Target, the DUF3859 domain-containing protein from Marivivens: MMKLAALTASLLFPSLALAEVSAEPEIVLGEVGLHCPYRTAGSVPAPNTAYGAVDEIDGEPAAISQTTVIPALLDMGFGVEYRLADGVSLPSAEVQLTHPPMGPNGITVQRWTTHPSSDDMGFTIYRFDFPEEVVTGKWTFELVADGKSLFKAEFDVIPAPPGVTFESLCMGGSLLS
First parent sequence, a 77-residue minibinder: MSKKEKEIYEEIMKILNKMETIILYLAFKSKDEEIEEILGKLFVKTIALNALVKEFNEISEKKGWKEGIEYVEKKLQ

The two are predicted to dock like this:
């Protein structure tokens, strides 16, 4: 009686996918990535965020790079551009942002309401406004409505390499020559 | 811009965005300050190139592909 040992070659396919970005059919994803400063149209109360308010983005900011690996730099932003698919109506949704412990209270989750549209691209972008926000590690945006996850976007925030500065990325021009 | 010209632009941007991601990832994993510095400088230059390709696309949309190419040629000289 010969034992047939099934050698399952554990093919660990090395994943080059650094961070996961996925969306349900109700969502049309736009740019996902790194942002320099953008215009805002004021702010709204958001009691379940680190500072109790979120800014409303004015216009259609463009990512300087569609990368989910983010240098940890004050004044830089990162996030997701999206809209609802044609014919989808969703009066409101919740953004859930999960991140490493931030600030004196060690907050790891922030939540705020958003009002996505099928007519216009919306933007969910987090900007490092204060030094205590600039924490390295995994940051995850999730859009939730009626208990359903509509999109999920994971980012790896890393220590900025030497020479990678807000000025070098956002103050333009001189570094091309 | 024609459909083919738009497809070329999109492919260039996909490559640049991938390069930017890989450069940052390698810098993070290197654990060597000299290598991190080289990759950081490379990342900044790649971002500047990304901006140039976007300017090419804007000019090409407004004025045509030939004018976009001429703009890039001047910048690369």
């Amino acid at each position: 009686m010969m034992k047939l040992a099934a050698l399952t070659a554990s093919l660990l396919f090395p994943s080059l996918a650094l961070a996961e970005v996925s969306a349900e059919p109700e969502i049309v994803l736009g740019e996902v990535g790194l942002h320099c400063p953008y215009r805002t149209a004021g702010s709204v109360p958001a009691p379940n965020t680190a500072y109790g308010a979120v800014d409303e983005i004015d216009g259609e900011p463009a990512a300087i790079s569609q990368t989910t690996v983010i240098p940890a730099l004050l004044d830089m932003g990162f996030g997701v551009e999206y809209r609802l698919a044609d014919g989808v109506s969703l009066p409101s949704a919740e953004v859930q942002l999960t991140h490493p412990p931030m600030g004196p209270n060690g907050i790891t989750v922030q939540r705020w309401t958003t009002h996505p549209s099928s007519d216009d691209m919306g933007f969910t972008i987090y900007r490092f406004d204060f030094p205590e926000e600039v924490v390295t590690g995994k940051w995850t945006f999730e859009l939730v409505a009626d208990g359903k996850s509509l999109f999920k976007a994971e980012f790896d925030v890393i220590p900025a390499p030497p020479g990678v500065t807000f000025e070098s990325l956002c103050m333009g021009g001189s570094l091309l020559s | 811009m024609s459909k083919k010209e738009k497809e070329i632009y999109e492919e260039i941007m996909k490559i640049l965005n991938k390069m930017e991601t890989i450069i940052l990832y390698l810098a993070f994993k290197s654990k060597d300050e000299e290598i991190e510095e080289i990759l950081g400088k490379l990342f900044v230059k790649t971002i500047a190139l990304n901006a140039l390709v976007k300017e090419f696309n804007e000019i090409s949309e407004k004025k045509g592909w030939k004018e976009g190419i001429e703009y890039v040629e001047k910048k690369l000289q």

The binder lays helices 1 and 2 across a mostly greasy site on the target. One edge is the loop from Ala62 to Thr68, rich in polar groups. The middle is formed by strand residues Val69, Pro71 and Ile158, and the far side by the loop from Pro159 to Val164, with Ser168 and Leu169 on a helix nearby. Acidic residues Glu20, Glu31 and Asp156 lie around the site. The structures and binding effects described here are all predictions, and any of them could be mistaken. "The parent sequence" always means the best-scoring design so far, and a variant that scores above it takes its place.

Problem. Four mutations enter together: Glu20→Leu + Tyr25→Met + Ala27→Val on helix 1, and Ala48→Met on helix 2. How does the variant compare with the parent sequence?

Solution. It scores far below, so the parent sequence stays. In the parent, Glu20 hydrogen-bonds to the target's Ser65, Tyr25 packs on its Leu18 and Ala27 on its Pro161, while Ala48 has no steady contact. The variant's placement is too uncertain to read new contacts. Leucine cannot replace the hydrogen bond of Glu20, which may contribute, but the four mutations cannot be separated.

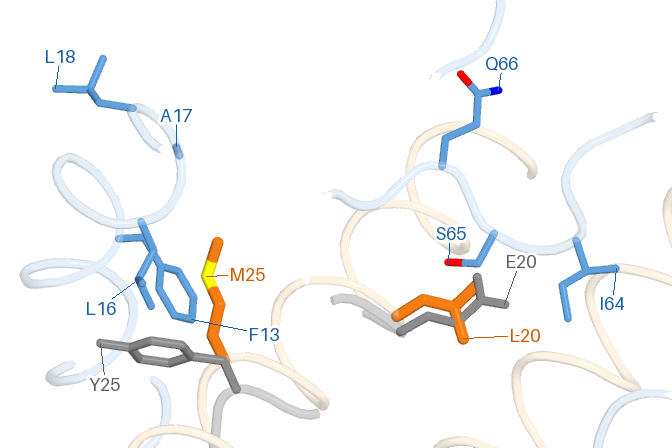
Tyr25→Met and Glu20→Leu in close-up, with the old side chains gray, the new ones orange, and target residues including Leu18 and Ser65 blue. Each close-up shows one of several predicted models, with close polar atoms joined by dashes; the text follows the consensus of the predictions, so the two can differ.

Problem. Now take Glu20→Asp on helix 1 with Glu36→Gln + Lys54→Arg on helix 2. Does this trio help or hurt?

Solution. The variant scores above the parent sequence and replaces it. Asp20 keeps the hydrogen bond to the target's Ser65 and also packs on it. Gln36 rests on the target's Pro162, which Glu36 only grazed. Lys54 hydrogen-bonded to the backbone of the target's Ala63; Arg54 reaches the backbones of Ala63 and Ile64 and packs on Ile64. Asn50 loses its own hydrogen bond to the Ile64 backbone. Arginine's larger polar group probably suits this loop, though the gain belongs to all three mutations.

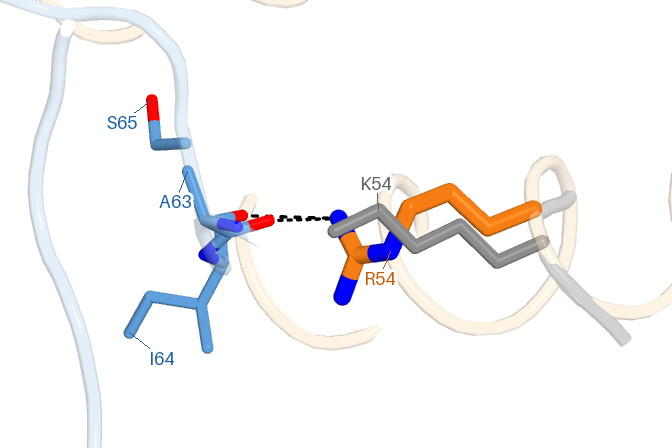
Close-up of Lys54→Arg beside the target's Ala63, Ile64 and Ser65.

Problem. Asp20→Ser + Tyr25→Phe + Lys29→Arg fall on helix 1, and Gly40→Gln near the start of helix 2. What is the result?

Solution. This variant scores far below the parent sequence and is set aside. Ser20 loses the hydrogen bond to the target's Ser65 and merely grazes it. Phe25 packs on the target's Leu16, as Tyr25 did, and residue 29 touches nothing steadily in either form. Gln40 gains packing on the target's Pro162 and Gly163 and a hydrogen bond to the Gly163 backbone, yet Gln36 and Glu37 lose Pro162, and Val44 loses Val164. Perhaps the bulk added at position 40 disturbs its neighbours.

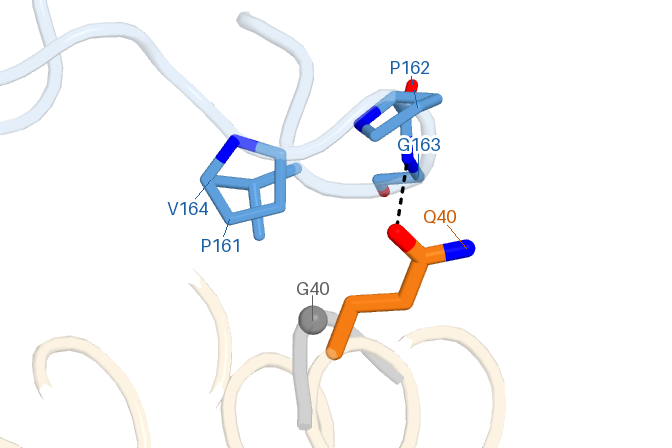
Close-up of Gly40→Gln with the target's Pro161, Pro162, Gly163 and Val164.

Problem. Consider Lys18→Arg on helix 1 with Glu37→Tyr on helix 2. Does an aromatic ring at position 37 change the prediction?

Solution. Hardly: the variant scores level with the parent sequence, which is kept. Glu37 packs on the target's Pro162, and so does Tyr37. Residue 18 has no steady target contact as lysine or as arginine. With the contacts unchanged, an even score is unsurprising.

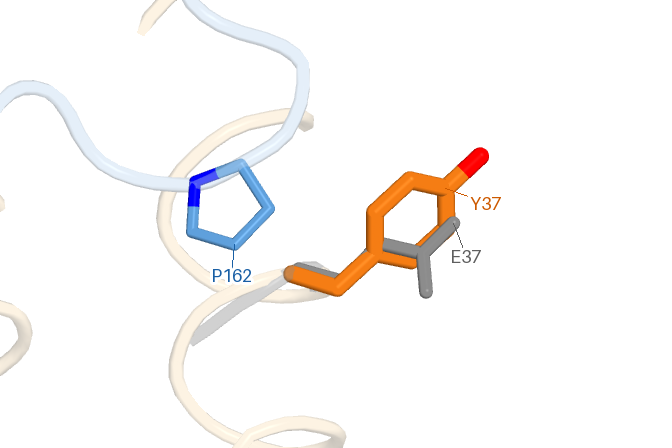
Close-up of Glu37→Tyr and the target's Pro162.

Problem. Two helix 2 positions become glutamine: Asn50→Gln + Leu52→Gln. Is anything gained?

Solution. No clear difference is predicted, and the parent sequence remains. Asn50 only brushes the target's Ile64; Gln50 brushes Ile64 and Ser65 just as lightly. Leu52 gives up a faint touch on the target's Leu176. Since neither position holds the target firmly before or after, little probably rides on this exchange.

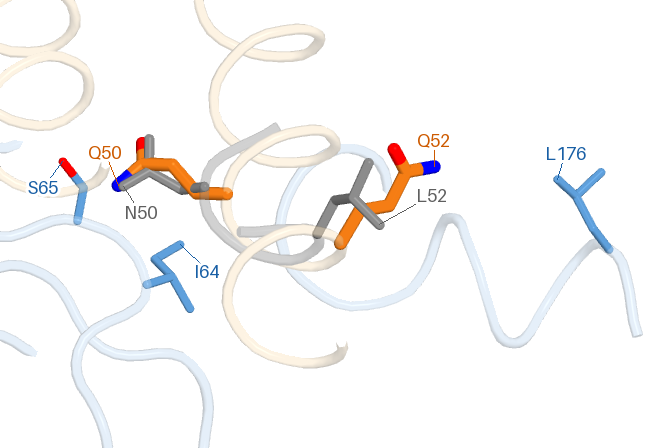
Close-up of Asn50→Gln and Leu52→Gln with the target's Ile64, Ser65 and Leu176.

Problem. Position 50 changes again, this time as Asn17→Ser + Asn50→Tyr, one mutation on each main helix. What follows?

Solution. The variant is predicted to strengthen binding and becomes the parent sequence. Ser17 keeps what Asn17 had: a hydrogen bond to the backbone of the target's Gln66, and packing on that residue. Tyr50 turns a glancing touch into packing on the target's Ile64 and Ser65, plus a hydrogen bond to Gln66. Nearby, Arg54 gains packing on the target's Ala62, and Asp20 trades packing on Ser65 for Thr67. A tyrosine offers both a ring and a polar group, a plausible match for this loop, but the two mutations were not tested apart.

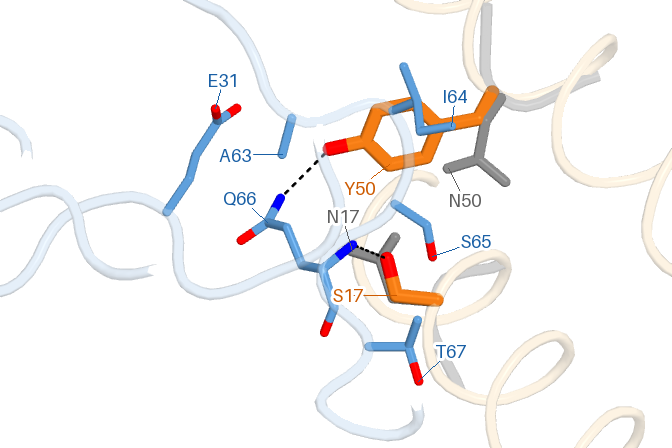
Close-up of Asn17→Ser and Asn50→Tyr near the target's Ile64, Ser65 and Gln66.

Problem. Ser17→Ala + Asp20→Glu + Leu24→Met sit along helix 1, and Arg54→Asn on helix 2. How does the set fare?

Solution. It scores below the parent sequence, which stays. Ala17 still packs on the target's Gln66 but loses the hydrogen bond to its backbone. Glu20 keeps Asp20's contacts with Ser65 and Thr67, and Met24 keeps those of Leu24 while adding the target's Pro71. Arg54 had a salt bridge with the target's Glu31 and packed on Ala62; Asn54 holds neither. Losing that positive charge opposite an acid probably costs something, though it cannot be singled out.

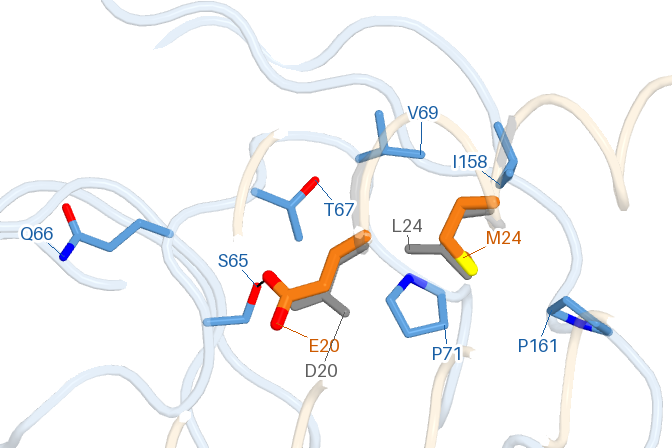
Close-up of Leu24→Met and Asp20→Glu with target residues including Ser65, Thr67, Val69 and Pro161.

Problem. Phe28→Tyr on helix 1 is paired with Ile59→Val on helix 2. Does the added hydroxyl matter?

Solution. Apparently not, since the variant scores about even with the parent sequence, which is retained. Phe28 packs on the target's Ile158 and Pro159, and Tyr28 does the same. Residue 59 makes no steady contact in either form. An aromatic ring seems to be enough here, with or without the hydroxyl.

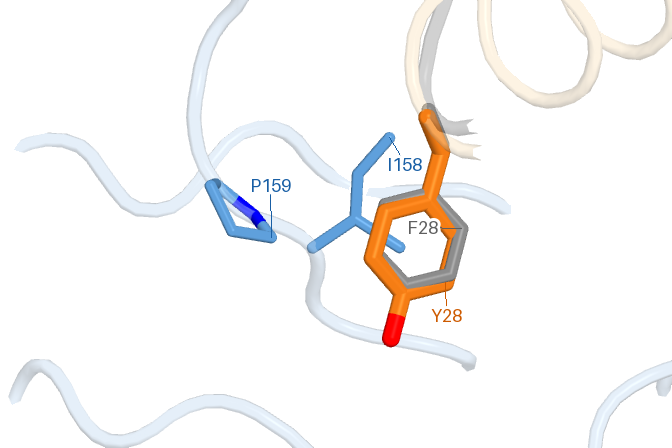
Close-up of Phe28→Tyr against the target's Ile158 and Pro159.

Problem. On helix 2, Gln36→Glu + Tyr50→Lys bring in one negative and one positive charge. What does the model predict?

Solution. It is predicted to weaken binding, and the parent sequence holds. Glu36 still packs on the target's Pro162. Lys50 forms hydrogen bonds to Ser65 and the Ile64 backbone, but gives up Tyr50's packing on Ile64 and its hydrogen bond to Gln66. Arg54 loses its salt bridge with the target's Glu31 and its packing on Ala62, gaining only a hydrogen bond to the Ala63 backbone. Lysine has no ring to cover Ile64, which may be part of the cost.

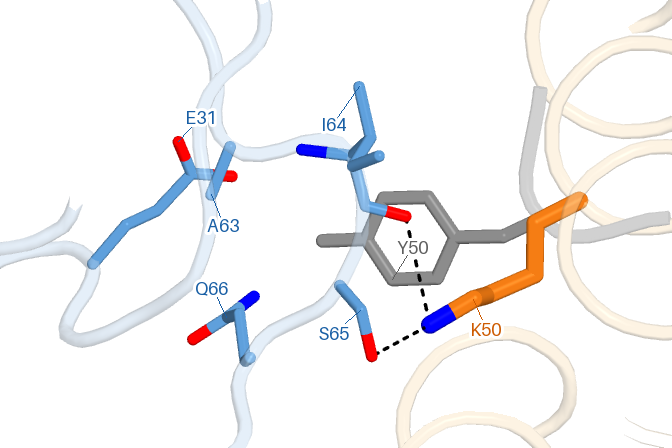
Close-up of Tyr50→Lys with the target's Glu31, Ile64, Ser65 and Gln66.

Problem. Leu16→Ile + Tyr25→Arg + Phe28→Tyr fall on helix 1, and Lys41→Glu on helix 2. Better or worse?

Solution. Better: the variant scores above the parent sequence and takes over. Tyr25 only skimmed the target's Leu18, whereas Arg25 forms salt bridges with the target's Glu20 and Asp156 and packs on Val69. Tyr28 keeps the contacts of Phe28 with Ile158 and Pro159, and residues 16 and 41 touch nothing steadily before or after. A positive charge between two acids is a likely contributor, but four mutations share the result.

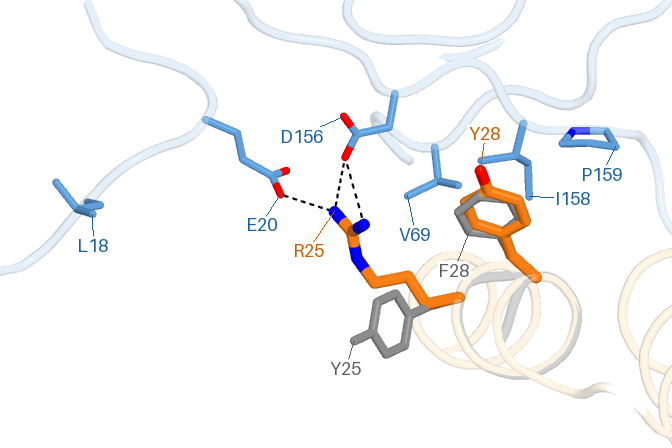
Close-up of Tyr25→Arg and Phe28→Tyr with target residues including Glu20, Val69, Asp156 and Ile158.

Problem. Gly40→Arg + Phe43→Ala swap small for large and large for small on helix 2. Can one offset the other?

Solution. Not in this prediction: the variant scores far below the parent sequence, which remains. Phe43 packs on the target's Val164 and Leu169; Ala43 barely reaches Leu169. Gly40 only brushes the target's loop, while Arg40 hydrogen-bonds to the Leu169 backbone. The whole binder also sits differently, so single contacts explain little, although losing a large greasy ring probably hurts.

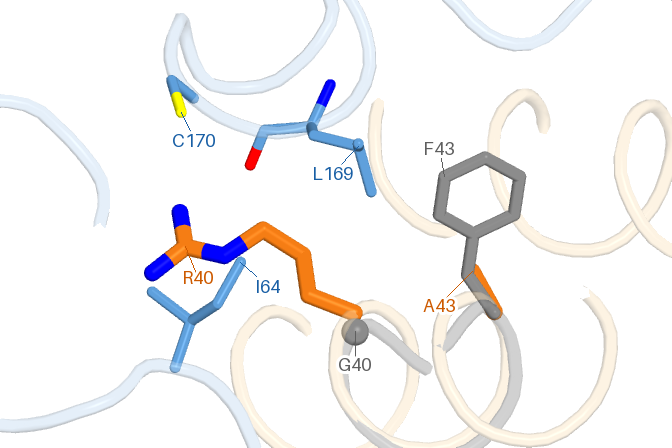
Close-up of Gly40→Arg and Phe43→Ala, the old binder laid onto the new pose, with the target's Ile64, Leu169 and Cys170.

Problem. Three greasy side chains grow: Leu24→Phe + Ala27→Leu on helix 1 and Leu49→Phe on helix 2. Does more bulk mean a better score?

Solution. The variant scores below the parent sequence, so nothing is carried forward. Phe24 gains the target's Pro71 but drops Pro161, keeping Val69 and Ile158. Leu27 packs on Pro161 just as Ala27 did, and Phe49 newly packs on Leu175. Meanwhile Arg25 loses its salt bridge with the target's Glu20, and Gln36 loses Pro162. The extra size may push neighbours out of place.

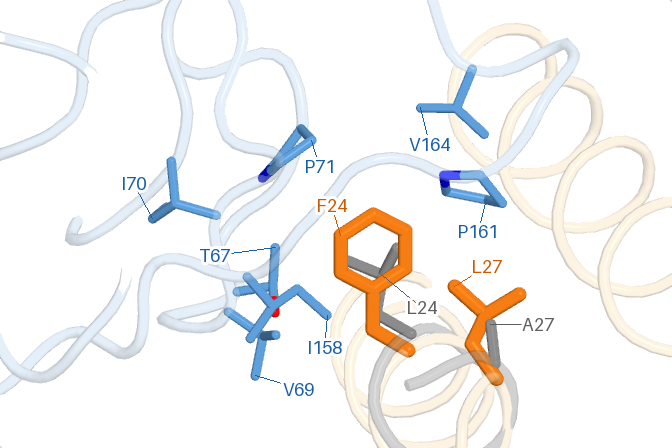
Close-up of Leu24→Phe and Ala27→Leu with target residues including Val69, Pro71, Ile158 and Pro161.

Problem. Asp20→Leu + Arg25→His on helix 1 join Tyr50→Val on helix 2. What becomes of the polar contacts?

Solution. Most disappear, and the variant scores far below the parent sequence, which is kept. Leu20 only grazes the target's Ser65, without Asp20's hydrogen bond. His25 packs on the target's Leu16, Leu18 and Val69 but loses both salt bridges. Val50 barely meets Ile64, and Tyr50's hydrogen bond to Gln66 is gone. Trading charged and polar groups for greasy ones probably suits this edge poorly; the share of each mutation is unknown.

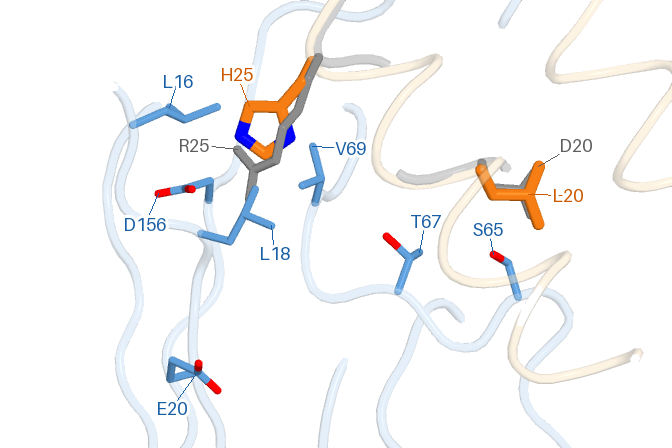
Close-up of Arg25→His and Asp20→Leu with target residues including Glu20, Ser65, Val69 and Asp156.

Problem. Asp20→Arg + Leu24→Ala change helix 1 while Phe43→Met + Val44→Ile change helix 2. How does the variant do?

Solution. It falls far below the parent sequence, which stands. The parent's Asp20 hydrogen-bonds to the target's Ser65, Leu24 covers Val69, Ile158 and Pro161, Phe43 packs on Val164 and Leu169, and Val44 on Val164 and Ser168. The model offers no reliable placement for the variant, so its contacts cannot be compared. Alanine's smaller greasy surface at position 24 is one possible cost among several.

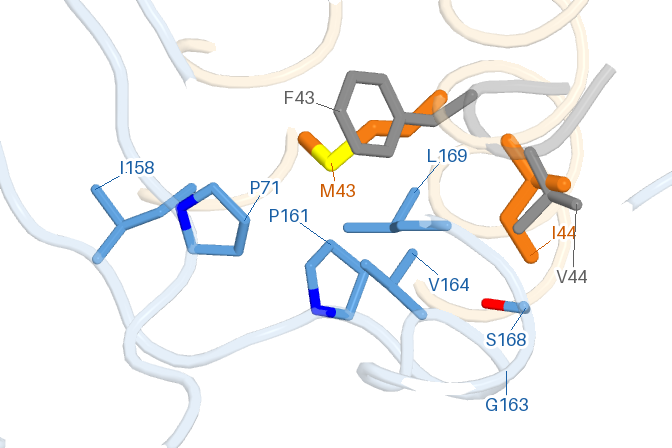
Close-up of Val44→Ile and Phe43→Met with target residues including Val164, Ser168 and Leu169.

Problem. Ala27→Leu returns on helix 1, with Gly40→Ser + Lys45→Leu on helix 2 and Leu76→Val on helix 3. Does the new company help?

Solution. This variant too scores below the parent sequence, which is unchanged. Leu27 again packs on the target's Pro161, as alanine does, but Leu24 loses that proline. Ser40 packs on Gly163, while Glu37 loses Pro162 and Val44 loses Val164. Leu45 drops a faint touch on Leu175 and Leu176, and Val76 only skims Leu176, where Leu76 packs. The shorter valine may reach less well, but no mutation can be blamed alone.

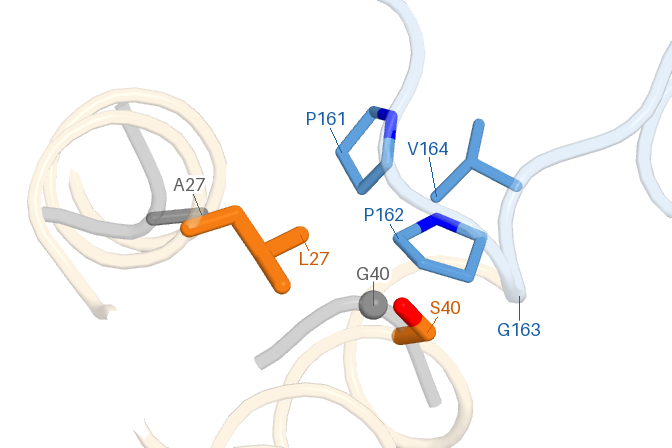
Close-up of Gly40→Ser and Ala27→Leu with the target's Pro161, Pro162, Gly163 and Val164.

Problem. Gln36→Leu + Ile47→Val alter two helix 2 contacts with greasy target residues. Is either change felt?

Solution. The score is practically unchanged, and the parent sequence stays. Leu36 packs on the target's Pro162 as Gln36 does, and Val47 keeps Ile47's packing on Ile64 and Leu169. Phe43 gains the target's Leu34, while Arg25 loses its salt bridge with Asp156. Similar greasy side chains seem interchangeable at position 47.

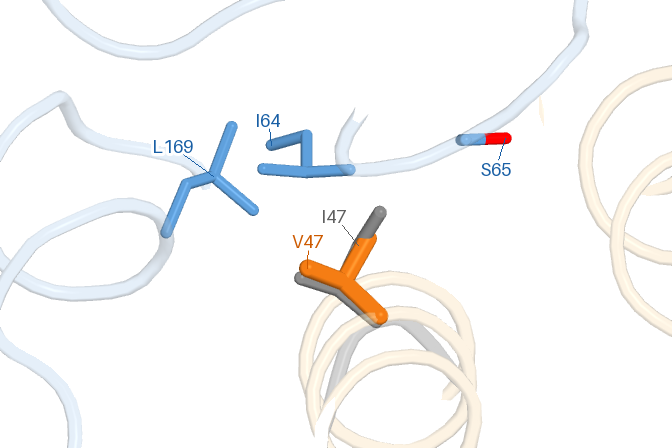
Close-up of Ile47→Val with the target's Ile64, Ser65 and Leu169.

The best design overall is therefore the variant that brought in Arg25, together with the mutations accepted before it. It scores far above the first parent sequence, and its predicted interface is confident.
Final sequence: MSKKEKEIYEEIMKIISKMDTIILRLAYKSKDEEIQEILGELFVKTIALYALVREFNEISEKKGWKEGIEYVEKKLQ

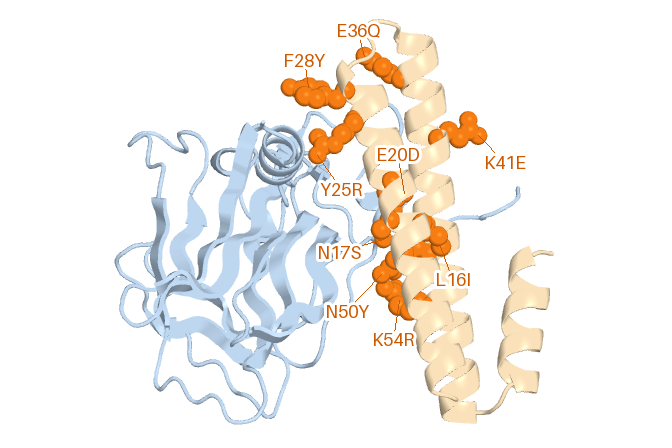
The whole final complex, with the target pale blue, the binder pale orange, and the side chains that differ from the start shown as orange spheres.

What does this target want from a binder? Along the polar loop, the predictions favor an acid at position 20, where aspartate or glutamate hydrogen-bonds to Ser65; serine, leucine and arginine all came with far lower scores, always beside other mutations. They also favor a small polar residue at 17 for the Gln66 backbone, tyrosine at 50, and arginine at 54. Arginine at 25 suits the acids Glu20 and Asp156.

Over the greasy middle and far side, they favor leucine at 24, an aromatic ring at 28, phenylalanine at 43, valine at 44, and isoleucine or valine at 47. Positions 36 and 37, against Pro162, look tolerant. It seems wise to avoid enlarging Ala27 or Gly40, since every variant that did so scored lower, and to avoid losing the charges at 20 and 25. Most of these mutations were tried in groups, so each lesson is a lead to test singly, not a settled rule.